The binder covers a largely helical surface, with adjoining loops and strand residues, on a segment of an SDR family NAD(P)-dependent oxidoreductase from Pseudomonadota. All structures here are models, and every effect on binding is predicted from them, not measured.

Target sequence: MRMNRLLNKVAIITGASSGIGRTTAKLFAQEGAEVVVAARREHELDLLVTEIVQAGGEAKAFTGDFS

Starting antibody Fv: VH: QVQLVQSGAEVKKPGASVKVSCKASGYTFLGYNINWVRQAPGQGLEWMGWINPRRGRTNYAQKVQGRVTMTADTSTSTAYMDLRSLRSDDTAVYYCARQANNPFSPHAFGMDVWGQGTTVTVSS VL: DIVMTQTPLSLSVTPGQPASISCKSSQSFKYSSYSTFFYWYLQKPGQPPQLLIYEASNRASGVPDRFSGSGSGTDFTLKISRVEAEDVGIYYCMQGYQTTYTFGQGTKVEIK

Folding the sequences together gives this model.
């Protein structure tokens, strides 16, 4: 039996525009988290938000330098 | 064997409501969003919105926001589209179509299986 | 609001000849590293639409290899290398960027 392991949790993921950050954002949203994704590249974040939302998840983008 | 079967044709007066059903079979219902797309006579396709049946989340096109409610009954694998305050320009064939909701699938967001369509006629 | 403009709106093709349909977006999808939310559908007379191409260039299951899709950014193309009688109908492009779906206005393909 599969559970929504992060249902109703809010997750903030920095470095989310590529690599492990991007994959983590999609996994957390798939498990029910509301995901706030942050990175420098607005276009990549917008595409990530679209991927998550079109799959029925919830995401918001926040563009900036979080290094 | 994957199939979406819709409810029958409806004739309505302006100001009424219509509720179209879409029964899914042959696949895991929770793994797909159900989209609703309509086509007025002699016109193109117009996306109305989708429902994610896993969480009941919906996303509506701006033109129908406020007049449409999309729901899903996971126990019967059936999606519903309720359109209220009908006008003559709501006359159309209404289709349901499934869309995979796994963001890691290469074809996650295409509408790969469609229902047969439900004709809704709104006339005075 | 993204507008998808198809050209031509109508095609009359001799059987066995190629056909090409263009779909142009009103907004540039300037950068896509991971996913392409662009699709083609065929609606044969009296039938619901059917998926032909997903992610701009991939044929859906059961779609003959005479159909091919290409493009990126604002410009996308569907090609039929040799049109057959069963290919008649209305072709629609669709985009899924910005969390909504938008169809083009359709291109009617007929046999001459």
């Amino acid at each position: 039996m599969r559970m929504n392991r992060l249902l109703n949790k809010v997750a903030i993921i920095t470095g989310a525009s590529s690599g492990i950050g991007r994959t983590t954002a999609k996994l957390f949203a798939q498990e029910g988290a509301e995901v706030v994704v942050a990175a420098r590249r607005e276009h990549e974040l917008d595409l990530l938000v679209t991927e998550i939302v079109q799959a029925g998840g919830e995401a918001k983008a926040f563009t900036g330098d979080f290094s | 064997q994957v199939q979406l079967v819709q409810s029958g044709a409806e004739v309505k007066k302006p100001g009424a409501s219509v509720k179209v059903s879409c029964k899914a079979s042959g696949y895991t219902f929770l793994g797909y969003n159900i989209n609703w797309v309509r086509q007025a006579p002699g016109q193109g396709l117009e996306w109305m919105g989708w429902i994610n049946p896993r969480r009941g989340r919906t996303n509506y096109a701006q033109k129908v926001q406020g007049r449409v409610t999309m729901t899903a009954d996971t126990s019967t694998s059936t999606a519903y589209m309720d359109l209220r305050s009908l006008r003559s320009d709501d006359t159309a064939v209404y289709y349901c179509a499934r869309q995979a909701n796994n963001p890691f699938s290469p074809h996650a967001f295409g509408m790969d299986v469609w229902g047969q369509g439900t004709t809704v006629t709104v006339s005075s | 609001d993204i507008v998808m403009t198809q050209t031509p709106l109508s095609l009359s093709v001799t059987p066995g000849q190629p056909a090409s349909i263009s779909c142009k977006s009103s907004q540039s999808f300037k950068y896509s590293s991971y996913s392409t939310f662009f699709y083609w559908y065929l609606q044969k007379p009296g039938q619901p639409p059917q998926l032909l191409i997903y992610e701009a260039s991939n044929r859906a299951s059961g779609v003959p290899d005479r159909f091919s899709g290409s493009g990126s950014g604002t410009d996308f193309t569907l090609k039929i290398s040799r049109v057959e009688a069963e290919d008649v109908g209305i072709y629609y492009c669709m985009q899924g960027y910005q969390t909504t779906y938008t169809f083009g206005q359709g291109t009617k393909v007929e046999i001459k």

Residues are numbered sequentially along each chain, not by an antibody scheme. At the start, heavy-chain CDR-H3 lies across target K26, Q30 and A55, while CDR-H2 reaches the loops around target G32 and G56. The light chain follows the target helix from H43 to Q54. Each design is compared with its parent, the best design so far.

Design 1 combines heavy-chain N102S with light-chain Y97P. In the parent, the asparagine only grazes target Q30, and the tyrosine rests on target L47. Carrying both replacements, the binder is predicted to attach about as firmly as before, and the parent stays. The variant has no reliable pose, so contacts cannot explain why losing the ring is tolerated.

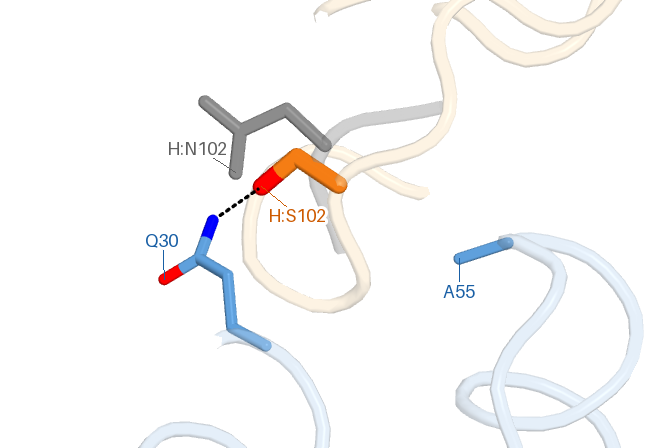
Heavy-chain N102S near target Q30 and A55, with the old side chain gray, the new one orange and target residues blue. Here and below, any dashes link polar atoms that lie close in one sampled model; the text counts only contacts that most of the models share.

Design 2 makes heavy-chain W50T and N101M. The CDR-H2 tryptophan lies against target V53 and G56 and hydrogen-bonds to Q54, while the CDR-H3 asparagine sits on target A55. Together, the changes decrease predicted affinity, and neither is kept. The new side chains cannot be placed with confidence. Threonine is probably too small to cover the same surface as tryptophan, though the methionine may share the blame.

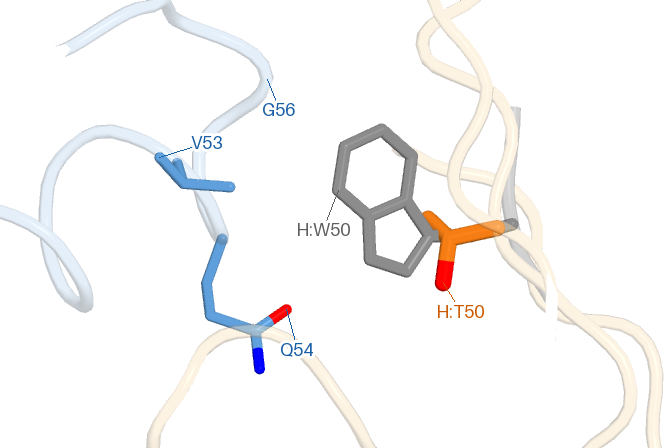
Heavy-chain W50T, laid onto the parent's pose, with target V53, Q54 and G56.

Design 3 makes light-chain F37G and T100S. The CDR-L1 phenylalanine leans on target T50 and E51, and the CDR-L3 threonine just reaches target Q54. If these are engineered in, the target is expected to find the binder a looser partner, so the parent stays. The resulting pose is uncertain, but glycine would remove the ring from the helix and might make the loop more flexible.

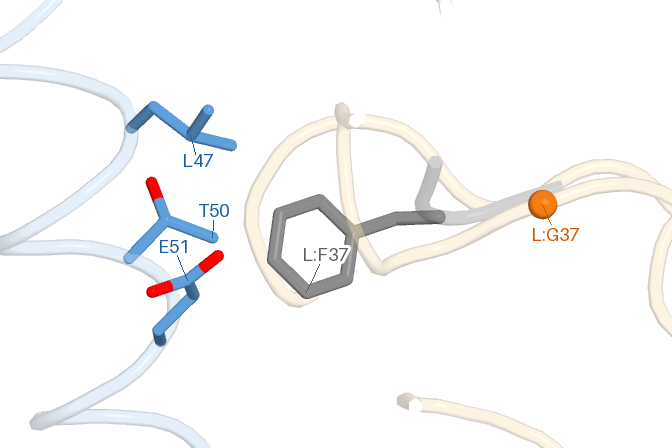
Light-chain F37G with target L47, T50 and E51.

Design 4 pairs heavy-chain N101D with light-chain K30Y. The asparagine contacts target A55, and the CDR-L1 lysine lies against target H43. When the pair is modeled, the complex is destabilized, and both are dropped. No dependable pose emerges. Charge is one possible cause, since both replacements make the binder more negative near a target helix that carries D46 and E51.

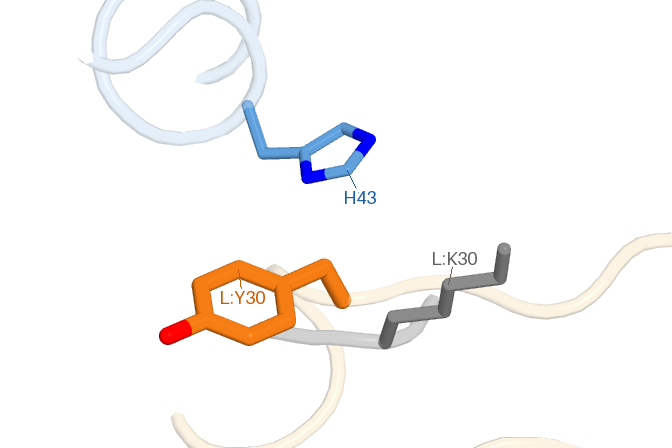
Light-chain K30Y with target H43.

Design 5 brings in heavy-chain N102Q and light-chain T99L. The asparagine brushes target Q30, while the CDR-L3 threonine fits against target T50 and V53 and hydrogen-bonds to Q54 through its own backbone. Once both are made, the binder is predicted to grip more loosely than the parent, which is retained. The new contacts are unresolved; leucine may be too bulky for a loop that runs so close to the helix.

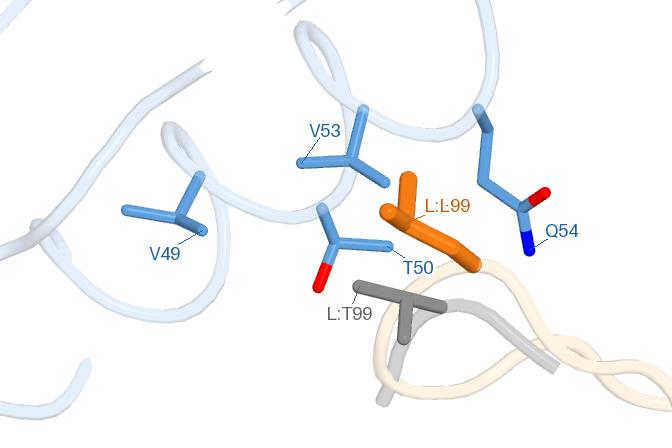
Light-chain T99L, laid onto the parent's pose, with target V49, T50, V53 and Q54.

Design 6 combines heavy-chain R55N with light-chain T100S. The CDR-H2 arginine lies on target L7 and G32 and hydrogen-bonds to the G32 backbone; the threonine skims target Q54. Against the parent, predicted binding is better, and both replacements carry forward.

The asparagine touches target N4, L7, G32 and G56 only lightly, and the serine still skims Q54. The gains appear in their neighbors. Heavy-chain R57 takes over the bond to target G32, the heavy-chain R54 backbone bonds to target N4, and light-chain Y101 bonds to target Q54. Removing one of three clustered arginines may let CDR-H2 settle, although the serine's contribution cannot be separated.

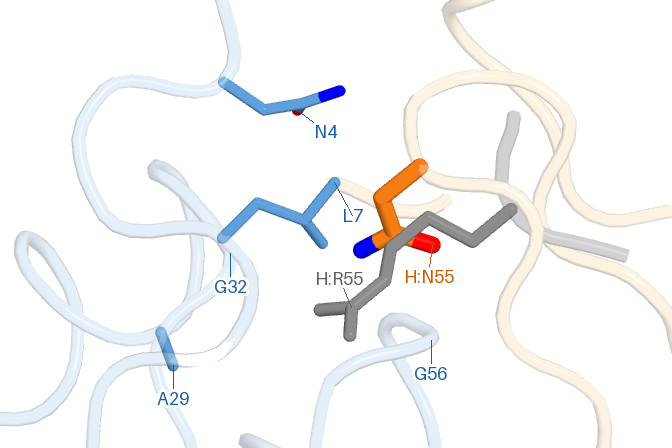
Heavy-chain R55N with target N4, L7, A29, G32 and G56.

Design 7 makes heavy-chain P103L and light-chain S32E. The CDR-H3 proline sits against target K26, Q30 and A55, and the CDR-L1 serine has glancing contact with target H43, E44 and L47. With these replacements, the binder is predicted to attach more firmly, and it becomes the parent.

Leucine keeps the proline's partners, adds target A29, E51 and I52, and forms backbone hydrogen bonds to K26 and Q30. The glutamate finds no lasting partner. Light-chain Y34 gains contact with target L47, while light-chain K30 leaves target H43. Fuller packing between the target's helices could explain the gain, as could the shift in CDR-L1.

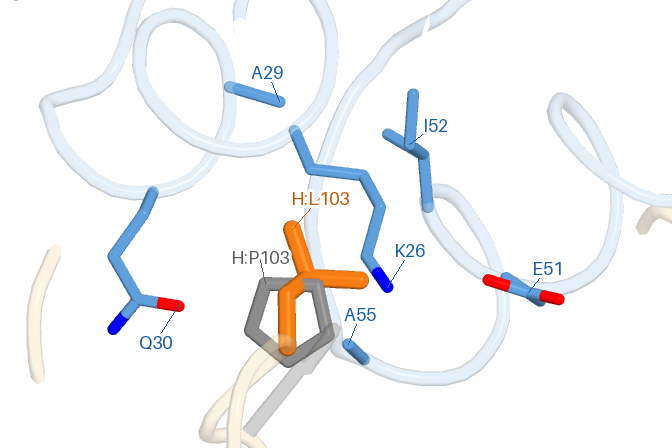
Heavy-chain P103L with target K26, A29, Q30, E51, I52 and A55.

Design 8 makes heavy-chain W50S and N102Y. The tryptophan covers target V53 and G56, and the asparagine hardly reaches target Q30. Within the binder, these changes lower computed affinity and are not kept.

Serine has no stable contact with the target. The tyrosine does rest on target Q30, heavy-chain N33 bonds to the backbone of target A55, and light-chain F37 reaches target L47. These additions apparently fail to make up for the tryptophan's broad face, a reading that also fits design 2.

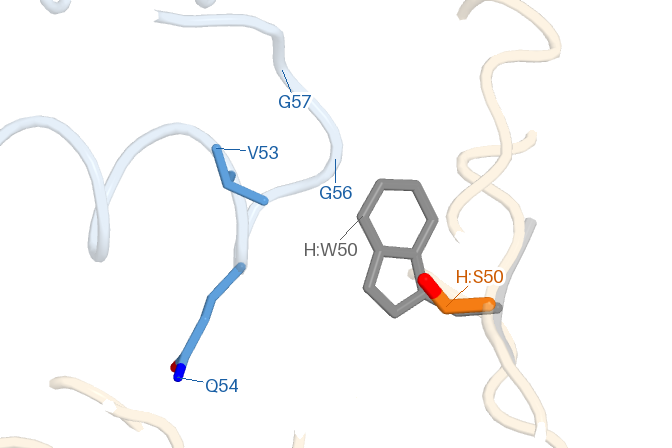
Heavy-chain W50S with target V53, Q54, G56 and G57.

Design 9 makes heavy-chain L103I and F104M. The leucine spans target K26, A29 and Q30 on one helix and E51, I52 and A55 on the other; the phenylalanine lies on target K26 and L27. If both are built in, the target is expected to find an essentially unchanged partner, and the parent stays.

Isoleucine keeps most of the leucine's contacts, and methionine covers target K26, L27 and Q30. Light-chain F37 gains target L47, while heavy-chain N33, N55 and N101 lose contacts along target Q54 to G56. This part of CDR-H3 seems to accept other hydrophobic side chains of similar size.

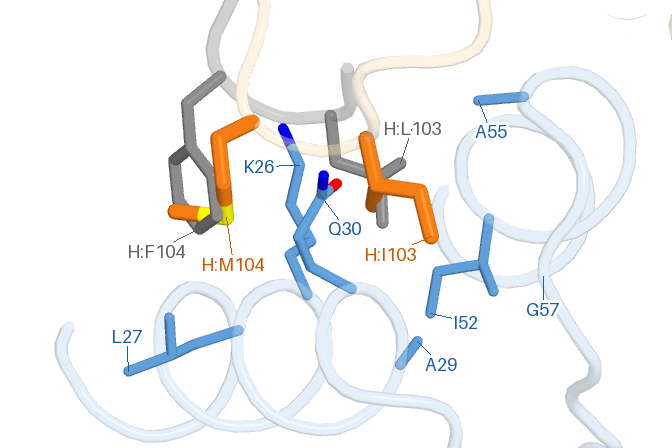
Heavy-chain L103I and F104M with target K26, L27, A29, Q30, I52, A55 and G57.

Design 10 pairs heavy-chain F104D with light-chain Y34E. The phenylalanine rests on target K26 and L27, and the CDR-L1 tyrosine on target H43 and L47. When these are modeled, the complex is less stable, and the parent is retained. Neither acid holds a contact, although light-chain F37 picks up target L47. Carboxylates are costly to remove from water and are probably poor substitutes for rings that cover leucines.

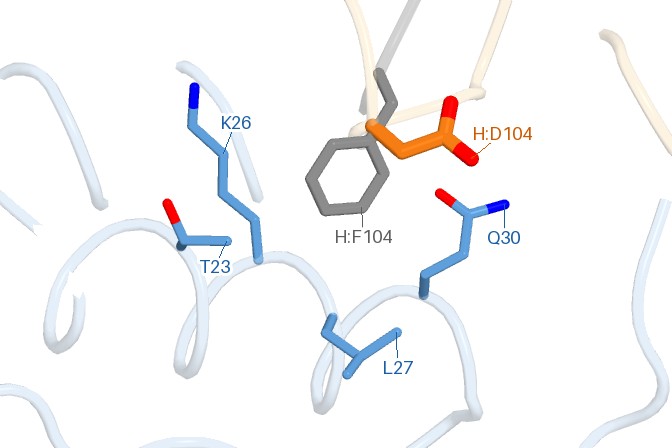
Heavy-chain F104D with target T23, K26, L27 and Q30.

Design 11 makes heavy-chain A100G and L103P, restoring the starting proline. The alanine has no regular target contact, whereas the leucine bridges both target helices. Once these are made, the binder is predicted to grip more tightly than the parent, and both carry forward.

Glycine comes just within reach of target Q54 and A55. Proline contacts target K26, Q30 and A55 and keeps the backbone bond to K26. Heavy-chain Q99 now bonds to the backbone of target Q54, heavy-chain N102 bonds to target Q30, and heavy-chain R57 meets target G57, though heavy-chain N55 loses its bond to target G56. Since proline covers less than leucine, the benefit may lie in loop shape, with glycine letting CDR-H3 sit closer.

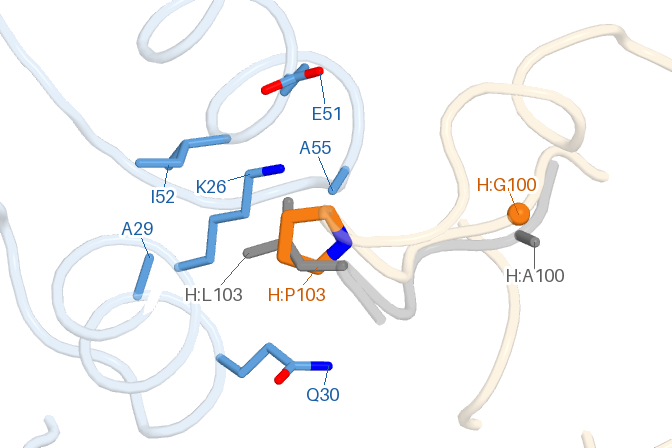
Heavy-chain L103P and A100G with target K26, A29, Q30, E51, I52 and A55.

Design 12 combines heavy-chain L30R with light-chain F37L. The CDR-H1 leucine grazes target M3, and the phenylalanine lies across target L47, T50 and E51. Relative to the parent, predicted binding is far worse, and both are dropped.

Arginine finds no steady partner, and the new leucine scarcely reaches target T50. Light-chain Q98 loses its backbone bonds to target T50 and Q54, and light-chain Y101 loses its bond to Q54. The ring may both cover the helix and brace CDR-L3, in line with design 3, though a cost from the arginine cannot be excluded.

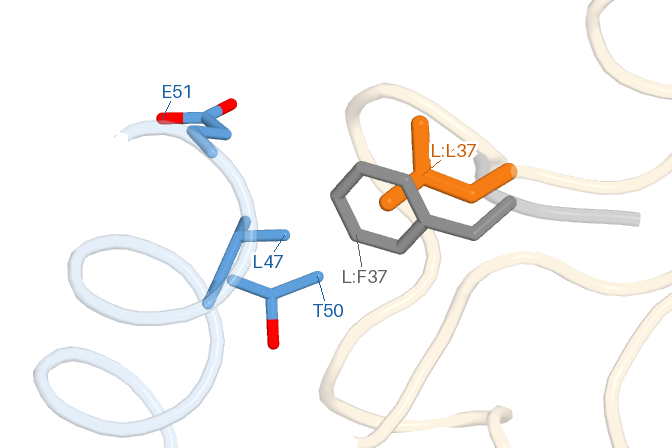
Light-chain F37L with target L47, T50 and E51.

Design 13 makes heavy-chain Q99L and P103L. The CDR-H3 glutamine hydrogen-bonds to the backbone of target Q54, and the proline contacts target K26, Q30 and A55. Carrying the two leucines, the binder is predicted to attach far less firmly, so the parent stays. There is no trustworthy pose. Because P103L is part of an improvement in design 7, losing the glutamine's amide is the likelier cause, although that leucine may behave differently with heavy-chain G100 present.

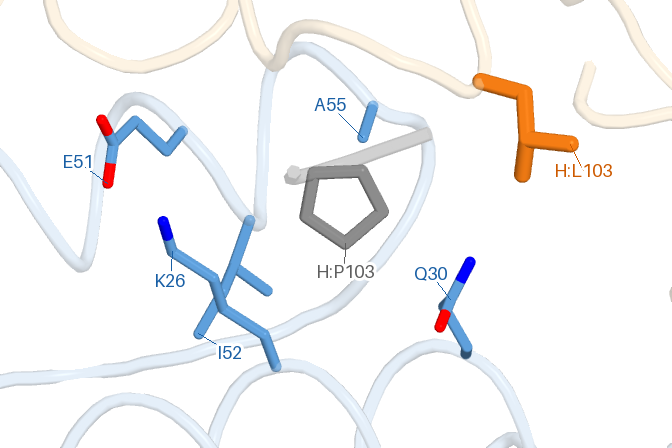
Heavy-chain P103L, laid onto the parent's pose, with target K26, Q30, E51, I52 and A55.

Design 14 pairs heavy-chain L30T with light-chain Y101T. The leucine brushes target M3, while the CDR-L3 tyrosine presses against target Q54 and hydrogen-bonds to it. The two changes increase the binder's predicted affinity, and this design becomes the parent.

Each threonine makes only faint contact with the old residue's partner. However, heavy-chain Q99 gains a further bond to target Q54, and light-chain Q98 bonds to target D46. Removing the bulky tyrosine may free target Q54 to pair with the heavy-chain glutamine, but neither replacement is tested alone.

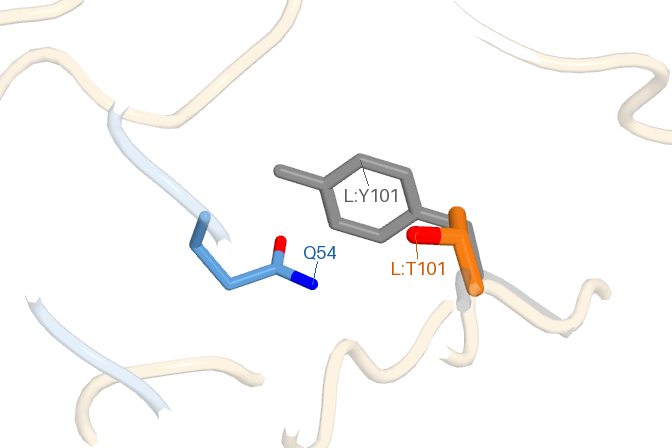
Light-chain Y101T with target Q54.

Design 15 makes heavy-chain N102V and light-chain Y31V. The asparagine hydrogen-bonds to target Q30, and the CDR-L1 tyrosine lies against target H43. If both valines are introduced, the target is expected to find a far looser partner, and neither is kept.

Neither valine maintains a contact. Light-chain F37 reaches target Q54, but heavy-chain Q99 loses its bonds to that residue and heavy-chain F109 leaves target E51. Valine can supply neither the amide's hydrogen bond nor the ring's reach, and the disturbance appears to spread through CDR-H3.

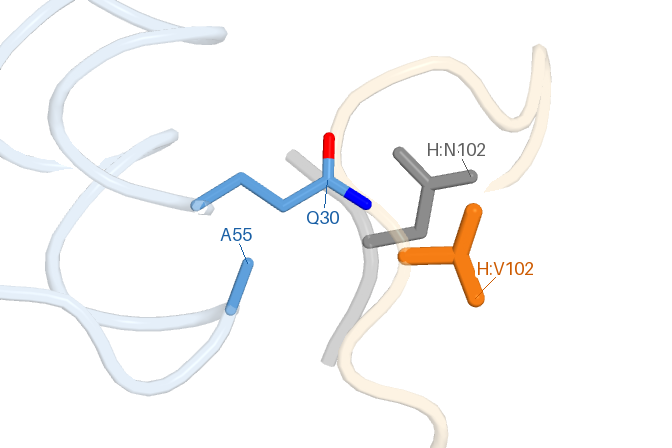
Heavy-chain N102V with target Q30 and A55.

Design 14 is the best overall, with a confidently modeled interface and far better predicted binding than the start. It carries heavy-chain L30T, R55N and A100G and light-chain S32E, T100S and Y101T.

Its sequence: VH: QVQLVQSGAEVKKPGASVKVSCKASGYTFTGYNINWVRQAPGQGLEWMGWINPRNGRTNYAQKVQGRVTMTADTSTSTAYMDLRSLRSDDTAVYYCARQGNNPFSPHAFGMDVWGQGTTVTVSS VL: DIVMTQTPLSLSVTPGQPASISCKSSQSFKYESYSTFFYWYLQKPGQPPQLLIYEASNRASGVPDRFSGSGSGTDFTLKISRVEAEDVGIYYCMQGYQTSTTFGQGTKVEIK

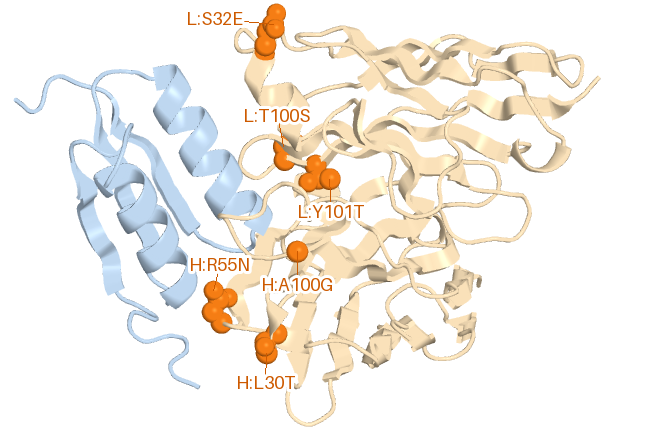
The whole final complex, with the target pale blue, the binder pale orange and side chains that differ from the start as orange spheres.

The predictions favor a binder that surrounds target Q54 with hydrogen bonds, here from heavy-chain N33 and Q99 and the backbones of light-chain Q98 and S100. Around this polar center they favor aromatic cover: heavy-chain W50 on target V53 and G56, light-chain F37 on target T50 and E51, and light-chain Y31 and Y34 on target H43 and L47. On the other helix, target K26 and L27 suit phenylalanine or methionine at heavy-chain 104, and target Q30 suits a hydrogen-bonding partner such as heavy-chain N102. Heavy-chain 103 accepts proline, leucine or isoleucine, depending on its surroundings.

Smaller residues are favored at heavy-chain 55 and 100 and light-chain 101, where they seem to help neighbors engage. The predictions disfavor shrinking heavy-chain W50 or light-chain F37, putting acids against the target's leucines, and exchanging the hydrogen-bonding amides of CDR-H3 for aliphatic side chains. Because the replacements come in pairs, each preference at a single position remains an inference.